# Substitutions in a minibinder against a Streptomyces phosphopantetheine-binding protein

Target, a phosphopantetheine-binding protein from unclassified Streptomyces (possibly a single domain): MVSSGNTVGGPTTEEMLRIIWQDVLEVPRVEYSDNFFDLGGHSVLLHTVREEMRTRMGADVPLTDLFTYPTIDAVAAHLRDQRGVSDGPVR

Starting minibinder: SNEMKQKVKYLKRSIRDDIEYFERELEQAKNKDDLKAILELHEEVYDDYKEYIKLIAKDIEEEDLEEFKELLEKMKKVKKKIEEEIKKQ

Co-folded model of the target and the binder:
């Protein structure tokens, strides 16, 4: 069971996003300030990223958010902001 | 703004890459189930682009908006090719 993400010693939001982006983009290393589209990303790949975020992080965001926030740092900040405004499940 | 100009640049590239992606997938499709999966993804991708372009439309130059419309028409042409191939199966 993937709960709303409060595991001791588990990866941070940024660490999970990095794993997902590296897997989807098939690159060995993504820095948190790298722009998804500079790394060769495009919307078909964002659909995979969104699904991975749902299944591995319990985060469900519209694709327009991933266009708006194209770096790991920006996505992570956005997810935390949603949690602070709503009771979303993002950790 | 410079941030919006960069977003426009990336969005145009993303649409072009997706057009190429779908053209390649259509060429490589081996059966009707492949084609239906390709069509479903295309519809989602197209709707997402329409939604995002609408969201930013007031903040971009008219010339860029026209180019987005042209790119979306190219996406629709690829969709029609996929639909035609499904009918042949």
């Amino acid at each position: 069971m993937v709960s709303s993400g409060n595991t001791v010693g588990g990866p941070t939001t940024e660490e999970m996003l990095r794993i997902i982006w590296q897997d989807v983009l098939e690159v060995p290393r993504v820095e948190y300030s790298d722009n998804f589209f500079d790394l060769g990303g495009h919307s078909v790949l964002l659909h995979t990223v969104r699904e991975e975020m749902r299944t591995r992080m319990g985060a469900d965001v519209p694709l327009t958010d991933l266009f708006t926030y194209p770096t790991i740092d920006a996505v992570a900040a956005h997810l935390r902001d949603q949690r602070g405004v709503s009771d979303g499940p993002v950790r | 703004s410079n941030e919006m100009k960069q977003k426009v640049k990336y969005l145009k590239r993303s649409i072009r890459d997706d057009i190429e992606y779908f053209e390649r997938e259509l060429e490589q499709a081996k059966n009707k189930d492949d084609l239906k999966a390709i069509l479903e993804l295309h519809e989602e991708v197209y709707d997402d682009y329409k939604e995002y372009i609408k969201l930013i439309a007031k903040d971009i130059e008219e010339e860029d908006l026209e180019e987005f419309k042209e790119l979306l028409e190219k996406m629709k042409k690829v969709k029609k090719k996929i639909e035609e191939e499904i009918k042949k199966q």

All structures were predicted, and each effect was derived by comparing computed interfaces rather than by measurement.

## 1. Binder Tyr52

Leucine in place of Tyr52, in helix 2, was flagged for a predicted affinity loss. Leucine still packed against the target's Thr64 and Phe67, but binder Tyr49 lost contact with Phe67. The broader aromatic side chain may have supported this patch better.

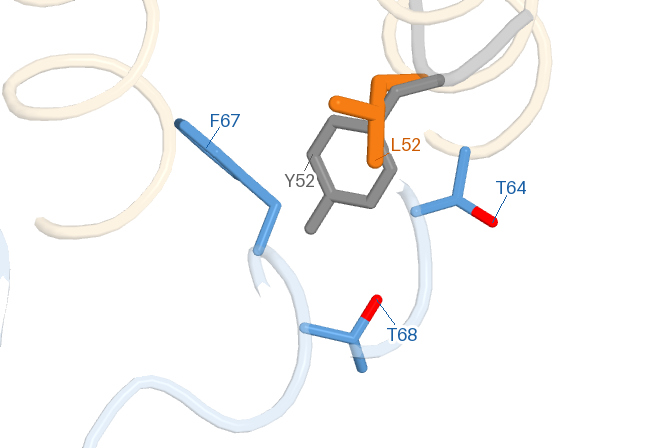
Leucine in place of Tyr52 beside target Thr64, Phe67 and Thr68, with the old side chain gray, the new one orange and target residues blue. The close-ups each come from a single predicted structure, whose polar contacts are dashed; the description keeps to bonds found in a majority of the models.

## 2. Binder Leu11 and Asp48

With alanine in place of Leu11 (helix 1) and tyrosine in place of Asp48 (helix 2), modelled affinity fell. Alanine only grazed the target's Phe67, which leucine had covered. Tyrosine kept the contact with target Leu63 and reached Thr64 and Phe67, but gave up aspartate's hydrogen bond to His47. Either substitution could have been responsible.

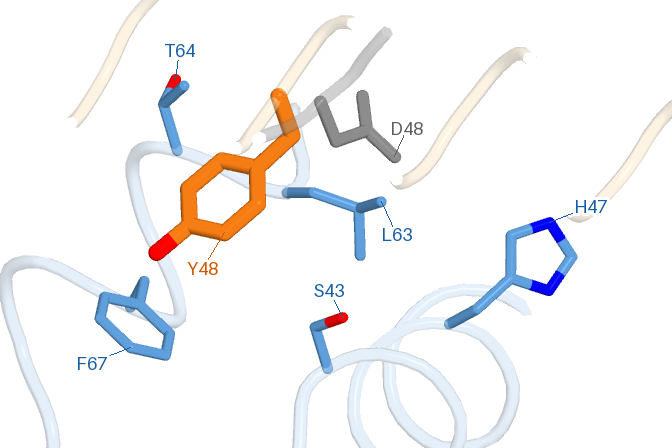
Tyrosine in place of Asp48, with target His47, Leu63, Thr64 and Phe67.

## 3. Binder Phe22

Tyrosine in place of Phe22, in helix 1, was predicted to be detrimental to binding. The ring largely withdrew from the target's Val44, and binder Asp48 lost its hydrogen bond to target His47. The added hydroxyl may have suited this nonpolar contact poorly.

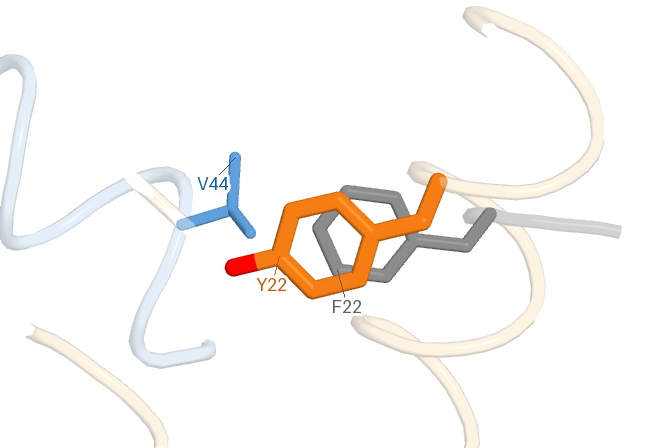
Tyrosine in place of Phe22, near target Val44.

## 4. Binder Arg13

The variant with tyrosine in place of Arg13, in helix 1, had a lower estimated affinity than the working design. Arginine had formed a salt bridge with the target's Asp38 and a hydrogen bond to the Phe37 backbone. Uncharged tyrosine made no lasting contact.

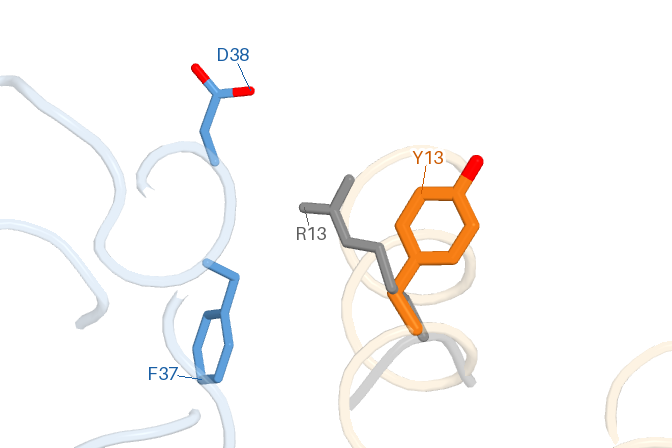
Tyrosine in place of Arg13, with target Phe37 and Asp38.

## 5. Binder Arg13

Valine in place of Arg13 left predicted affinity greatly diminished. The same interactions with the target's Asp38 and Phe37 disappeared, suggesting a need for both reach and positive charge. Valine's weak preference for helices may have added to the cost.

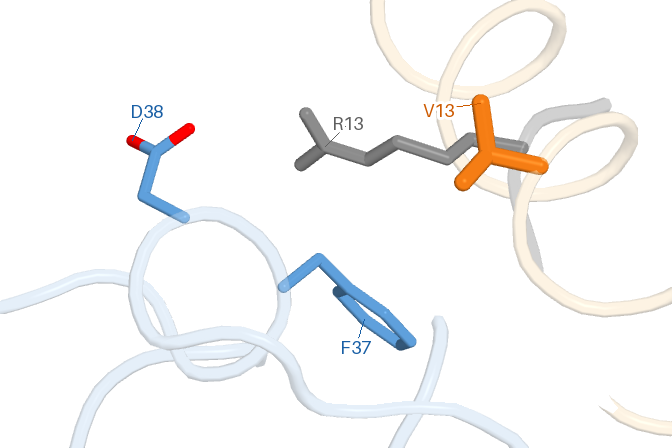
Valine in place of Arg13, with target Phe37 and Asp38.

## 6. Binder Ile15

Methionine in place of Ile15, in helix 1, was flagged for a predicted affinity gain and entered the working design. Neither residue steadily touched the target. Binder Glu44 gained packing against target His47, while binder Arg13 lost its hydrogen bond to the target's Phe37 backbone. These shifts did not readily explain the gain.

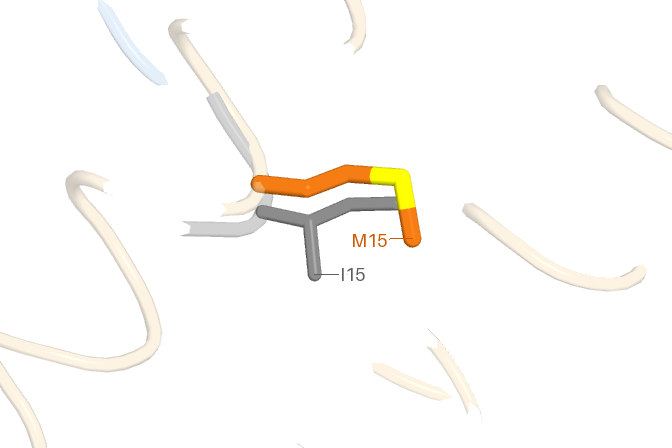
Methionine in place of Ile15, with no target residue close enough to draw.

## 7. Binder Lys7 and Glu44

With valine in place of Lys7 (helix 1) and lysine in place of Glu44 (helix 2), modelled affinity rose, and both were carried forward. Valine gave up lysine's hydrogen bond to the backbone of target Thr68, while Lys44 packed against target His47 as glutamate had. The charge reversal might have suited the acidic target, but neither substitution was tested alone.

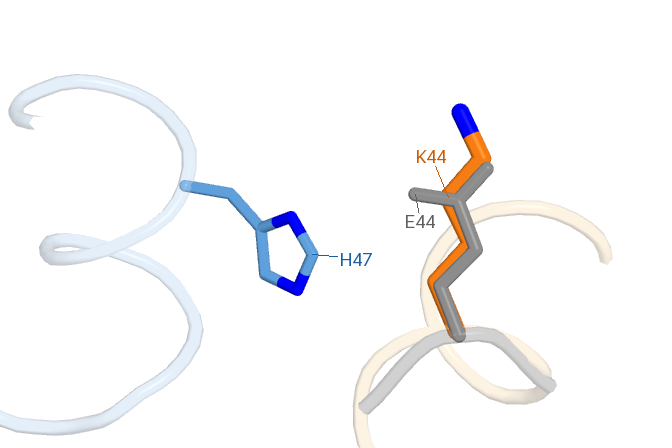
Lysine in place of Glu44, beside target His47.

## 8. Binder Tyr52

Threonine in place of Tyr52 was predicted to be strongly detrimental. In the working design, tyrosine packed against the target's Thr64, Phe67 and Thr68 and hydrogen-bonded to Thr68. Threonine, apparently too short, reached only Thr64. Binder Tyr10 also lost its hydrogen bond to the target's Phe67 backbone and its contact with Pro70.

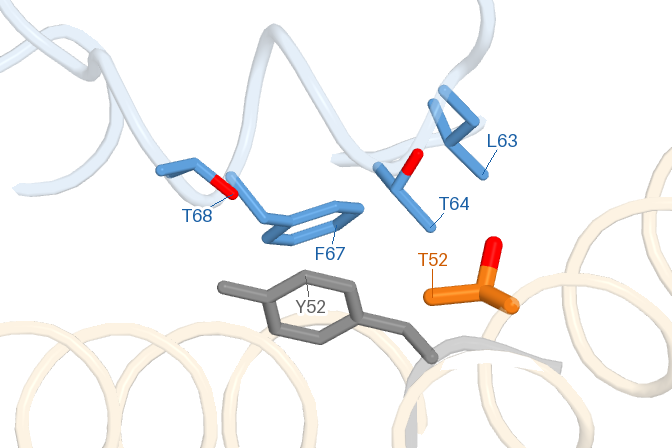
Threonine in place of Tyr52, with target Leu63, Thr64, Phe67 and Thr68.

## 9. Binder Gln6

With leucine in place of Gln6, in helix 1, estimated affinity was far below that of the working design. Neither side chain made steady target contact, but binder Tyr10, a helical turn away, moved from the target's Phe67 and Pro70 toward Asn35 and Asp38. The effect was therefore probably indirect.

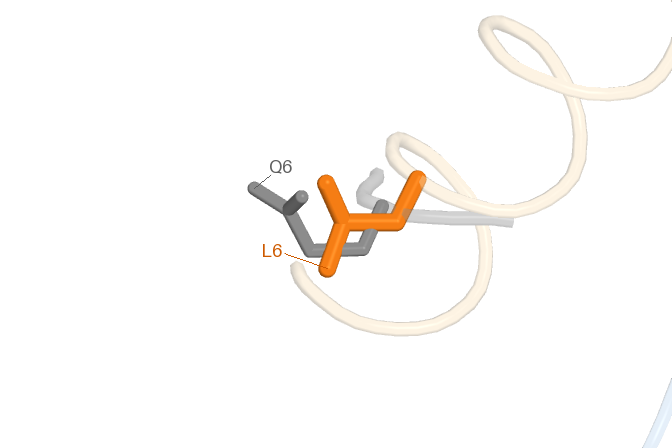
Leucine in place of Gln6, with no target residue close enough to draw.

## 10. Binder Tyr52

Asparagine in place of Tyr52 sharply reduced predicted affinity. It packed against the target's Thr64 and hydrogen-bonded to its backbone, but missed Phe67 and Thr68. Binder Tyr10 also left target Phe67. A small polar group seemed unable to replace the ring's coverage.

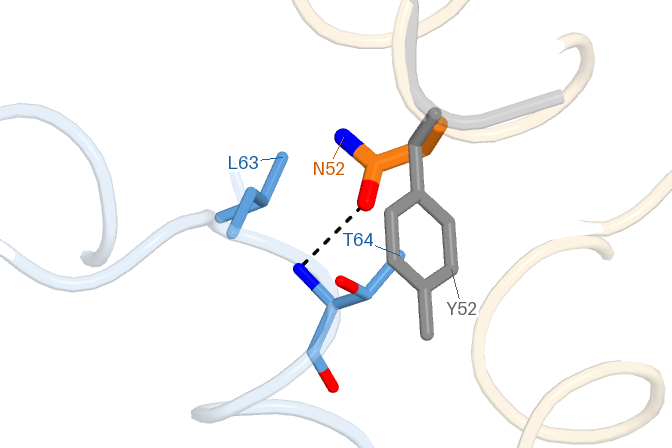
Asparagine in place of Tyr52 near target Leu63 and Thr64, with the old binder laid onto the new pose.

## 11. Binder Asp17

Glutamate in place of Asp17, in helix 1, was flagged as making little difference to predicted affinity and was not kept. Both acids packed against the target's His42, so the extra length appeared tolerable, although binder Tyr10 stopped packing against target Phe67.

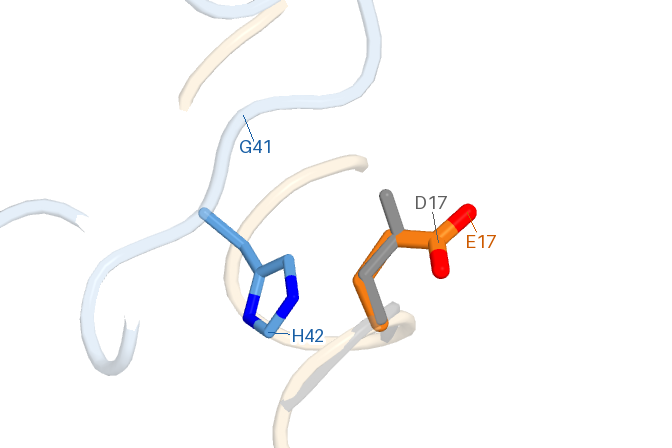
Glutamate in place of Asp17, with target Gly41 and His42.

## 12. Binder Tyr10 and Arg13

With histidine in place of Tyr10 and glutamine in place of Arg13, both in helix 1, modelled affinity fell steeply. Histidine retained the target's Phe37 and hydrogen-bonded to Asp38, but lost tyrosine's contacts with Phe67 and Pro70. Neutral glutamine could not maintain the Asp38 salt bridge. The two effects could not be separated.

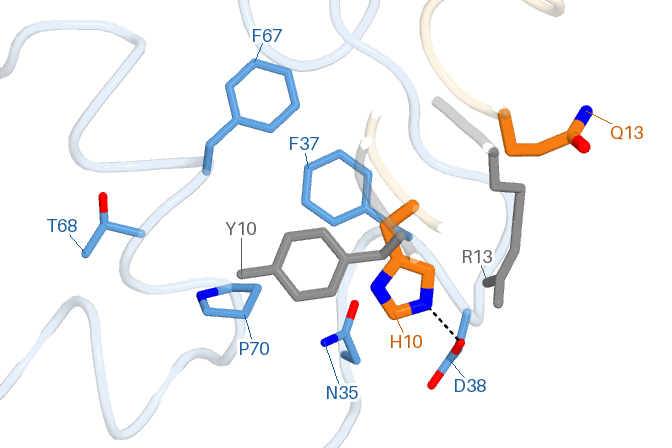
Histidine in place of Tyr10 and glutamine in place of Arg13, with target Phe37, Asp38, Phe67 and Pro70.

## 13. Binder Phe22 and Tyr49

Together, leucine in place of Phe22 (helix 1) and phenylalanine in place of Tyr49 (helix 2) were predicted to be highly detrimental. Leucine lost the contact with target Val44, whereas phenylalanine preserved packing against target Ser43 and Phe67. Binder Tyr10 also left the target's Phe67 and Pro70. Neither substitution could be blamed individually.

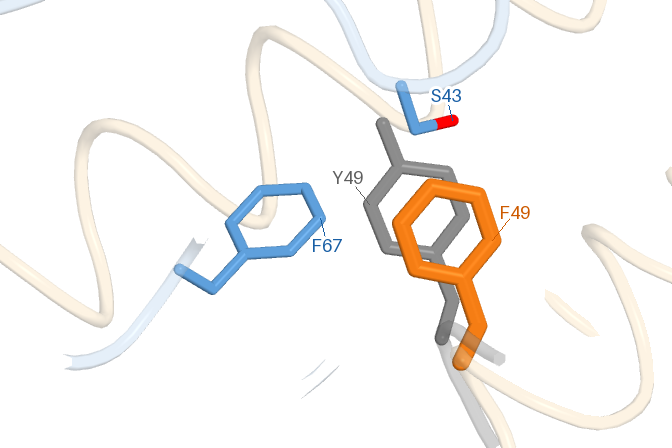
Phenylalanine in place of Tyr49, with target Ser43 and Phe67.

## 14. Binder Tyr52

The variant with phenylalanine in place of Tyr52 had a much lower estimated affinity than the working design. The ring still met the target's Thr64 and Phe67, but both packing and hydrogen bonding to Thr68 vanished, and binder Tyr10 lost target Phe67. Since only a hydroxyl was removed, the ring alone appeared insufficient.

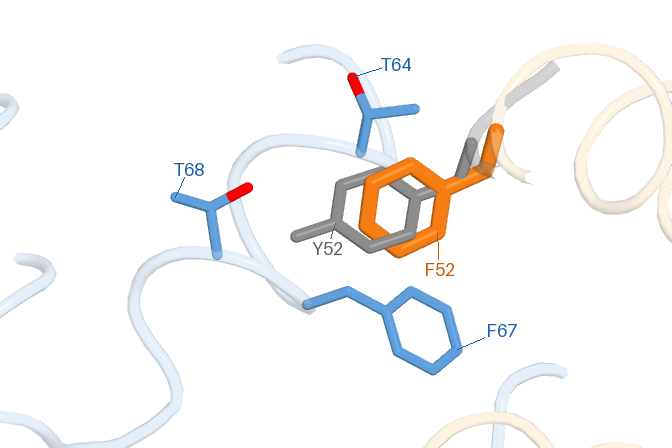
Phenylalanine in place of Tyr52, with target Thr64, Phe67 and Thr68.

## 15. Binder Leu11 and Lys44

Aspartate in place of Leu11, combined with arginine in place of Lys44, left predicted affinity greatly diminished. The complex could not be modelled reliably, so the new contacts were unknown. A carboxylate would be a poor partner for the target's Phe67, and arginine might have crowded target His47 or repelled Arg50, but the cause remained unresolved.

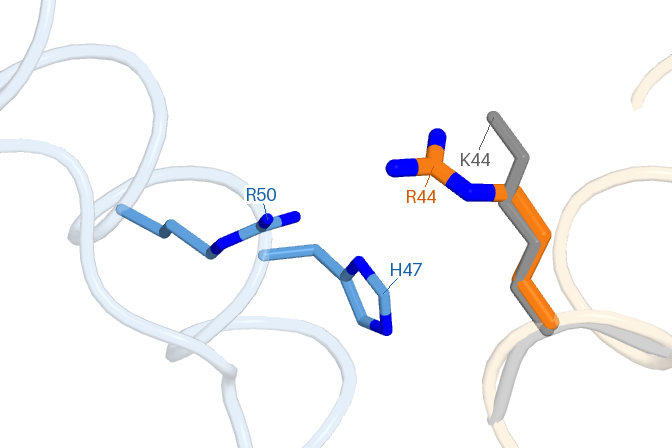
Arginine in place of Lys44 near target His47 and Arg50, with the variant laid onto the earlier design's pose.

## 16. Binder Ser14

Lysine in place of Ser14, in helix 1, was flagged for a large predicted affinity loss, and no dependable binding arrangement emerged. Serine had nestled against the target's Phe37 and His42 and hydrogen-bonded to the Ser43 backbone. The site probably lacked room for a long, charged side chain.

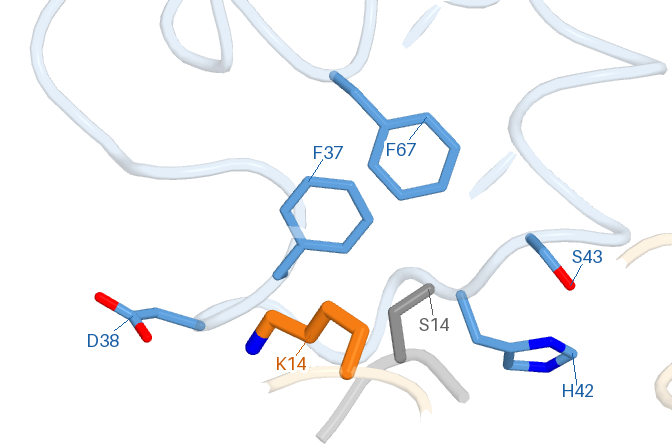
Lysine in place of Ser14, with target Phe37, Asp38, His42, Ser43 and Phe67.

## 17. Binder Asp18

With leucine in place of Asp18, in helix 1, modelled affinity dropped sharply and the binder's placement became uncertain. Aspartate had hydrogen-bonded to the target's His42 and to the backbone of Ser43 and Val44. Carboxylates suit the exposed amides at the start of a helix, and leucine could not supply such bonds.

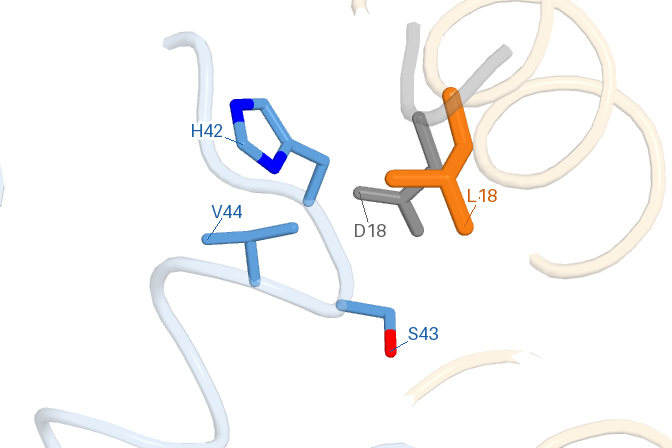
Leucine in place of Asp18, with target His42, Ser43 and Val44.

## 18. Binder Ser14

Arginine in place of Ser14 was predicted to be severely detrimental. As with lysine, the model found no trustworthy position for the binder, reinforcing the inference that large cationic residues did not fit beside the target's Phe37, His42 and Ser43.

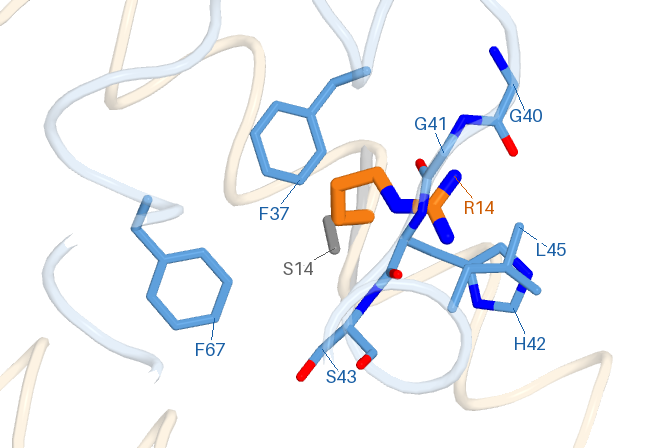
Arginine in place of Ser14 near target Phe37, His42 and Ser43, with the variant laid onto the earlier design's pose.

## 19. Binder Tyr21

With methionine in place of Tyr21, in helix 1, estimated affinity was far below that of the working design. Methionine kept the target's Val44 but lost His42. Binder Asp18 also lost packing against target His42 and Ser43 and its hydrogen bond to the Ser43 backbone, suggesting that the ring had steadied this polar network.

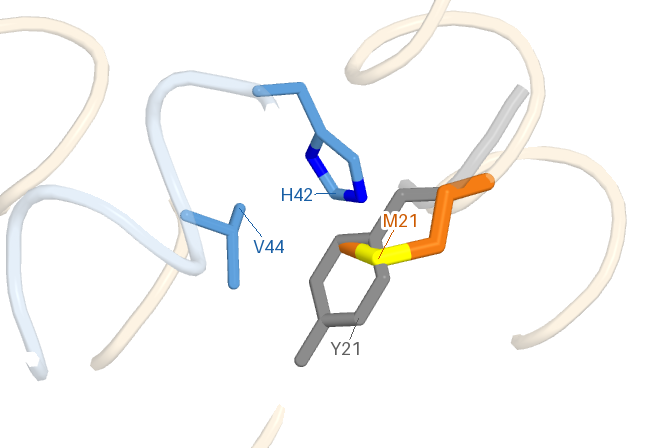
Methionine in place of Tyr21, with target His42 and Val44.

## Final design and target preferences

The best design was variant 7, carrying valine in place of Lys7, methionine in place of Ile15 and lysine in place of Glu44. Its interface was confidently modelled, and its predicted affinity far exceeded that of the starting minibinder.

Final sequence: SNEMKQVVKYLKRSMRDDIEYFERELEQAKNKDDLKAILELHEKVYDDYKEYIKLIAKDIEEEDLEEFKELLEKMKKVKKKIEEEIKKQ

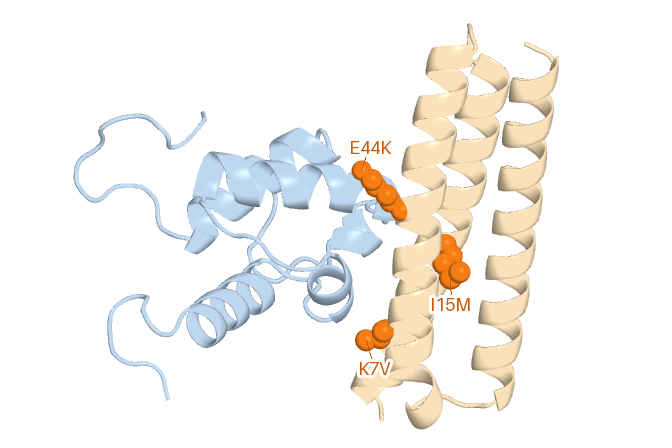
The final complex, with the target pale blue, the binder pale orange and the side chains that differ from the start as orange spheres.

On binder helix 1, the predictions favored a small polar residue at 14 and a carboxylate at 18, both bonding to the target's backbone around Ser43. They also favored arginine at 13 opposite target Asp38, and aromatic rings at 21 and 22 against target Val44. Either acid served at 17. Tyr10 and Leu11 covered target Phe67, although neither was varied alone.

On helix 2, the models preferred tyrosine at 52, with its ring against the target's Thr64 and Phe67 and its hydroxyl available to Thr68. Binder Leu41, Lys44, Val45, Asp48, Tyr49 and Glu51 completed the interface, with their individual importance unresolved.

The predictions argued against long cationic side chains at binder position 14, a nonpolar residue at 18, loss of charge at 13 and smaller residues at 21 or 52. Positions without direct target contact also deserved care, since methionine at 15 raised predicted affinity while leucine at 6 greatly lowered it.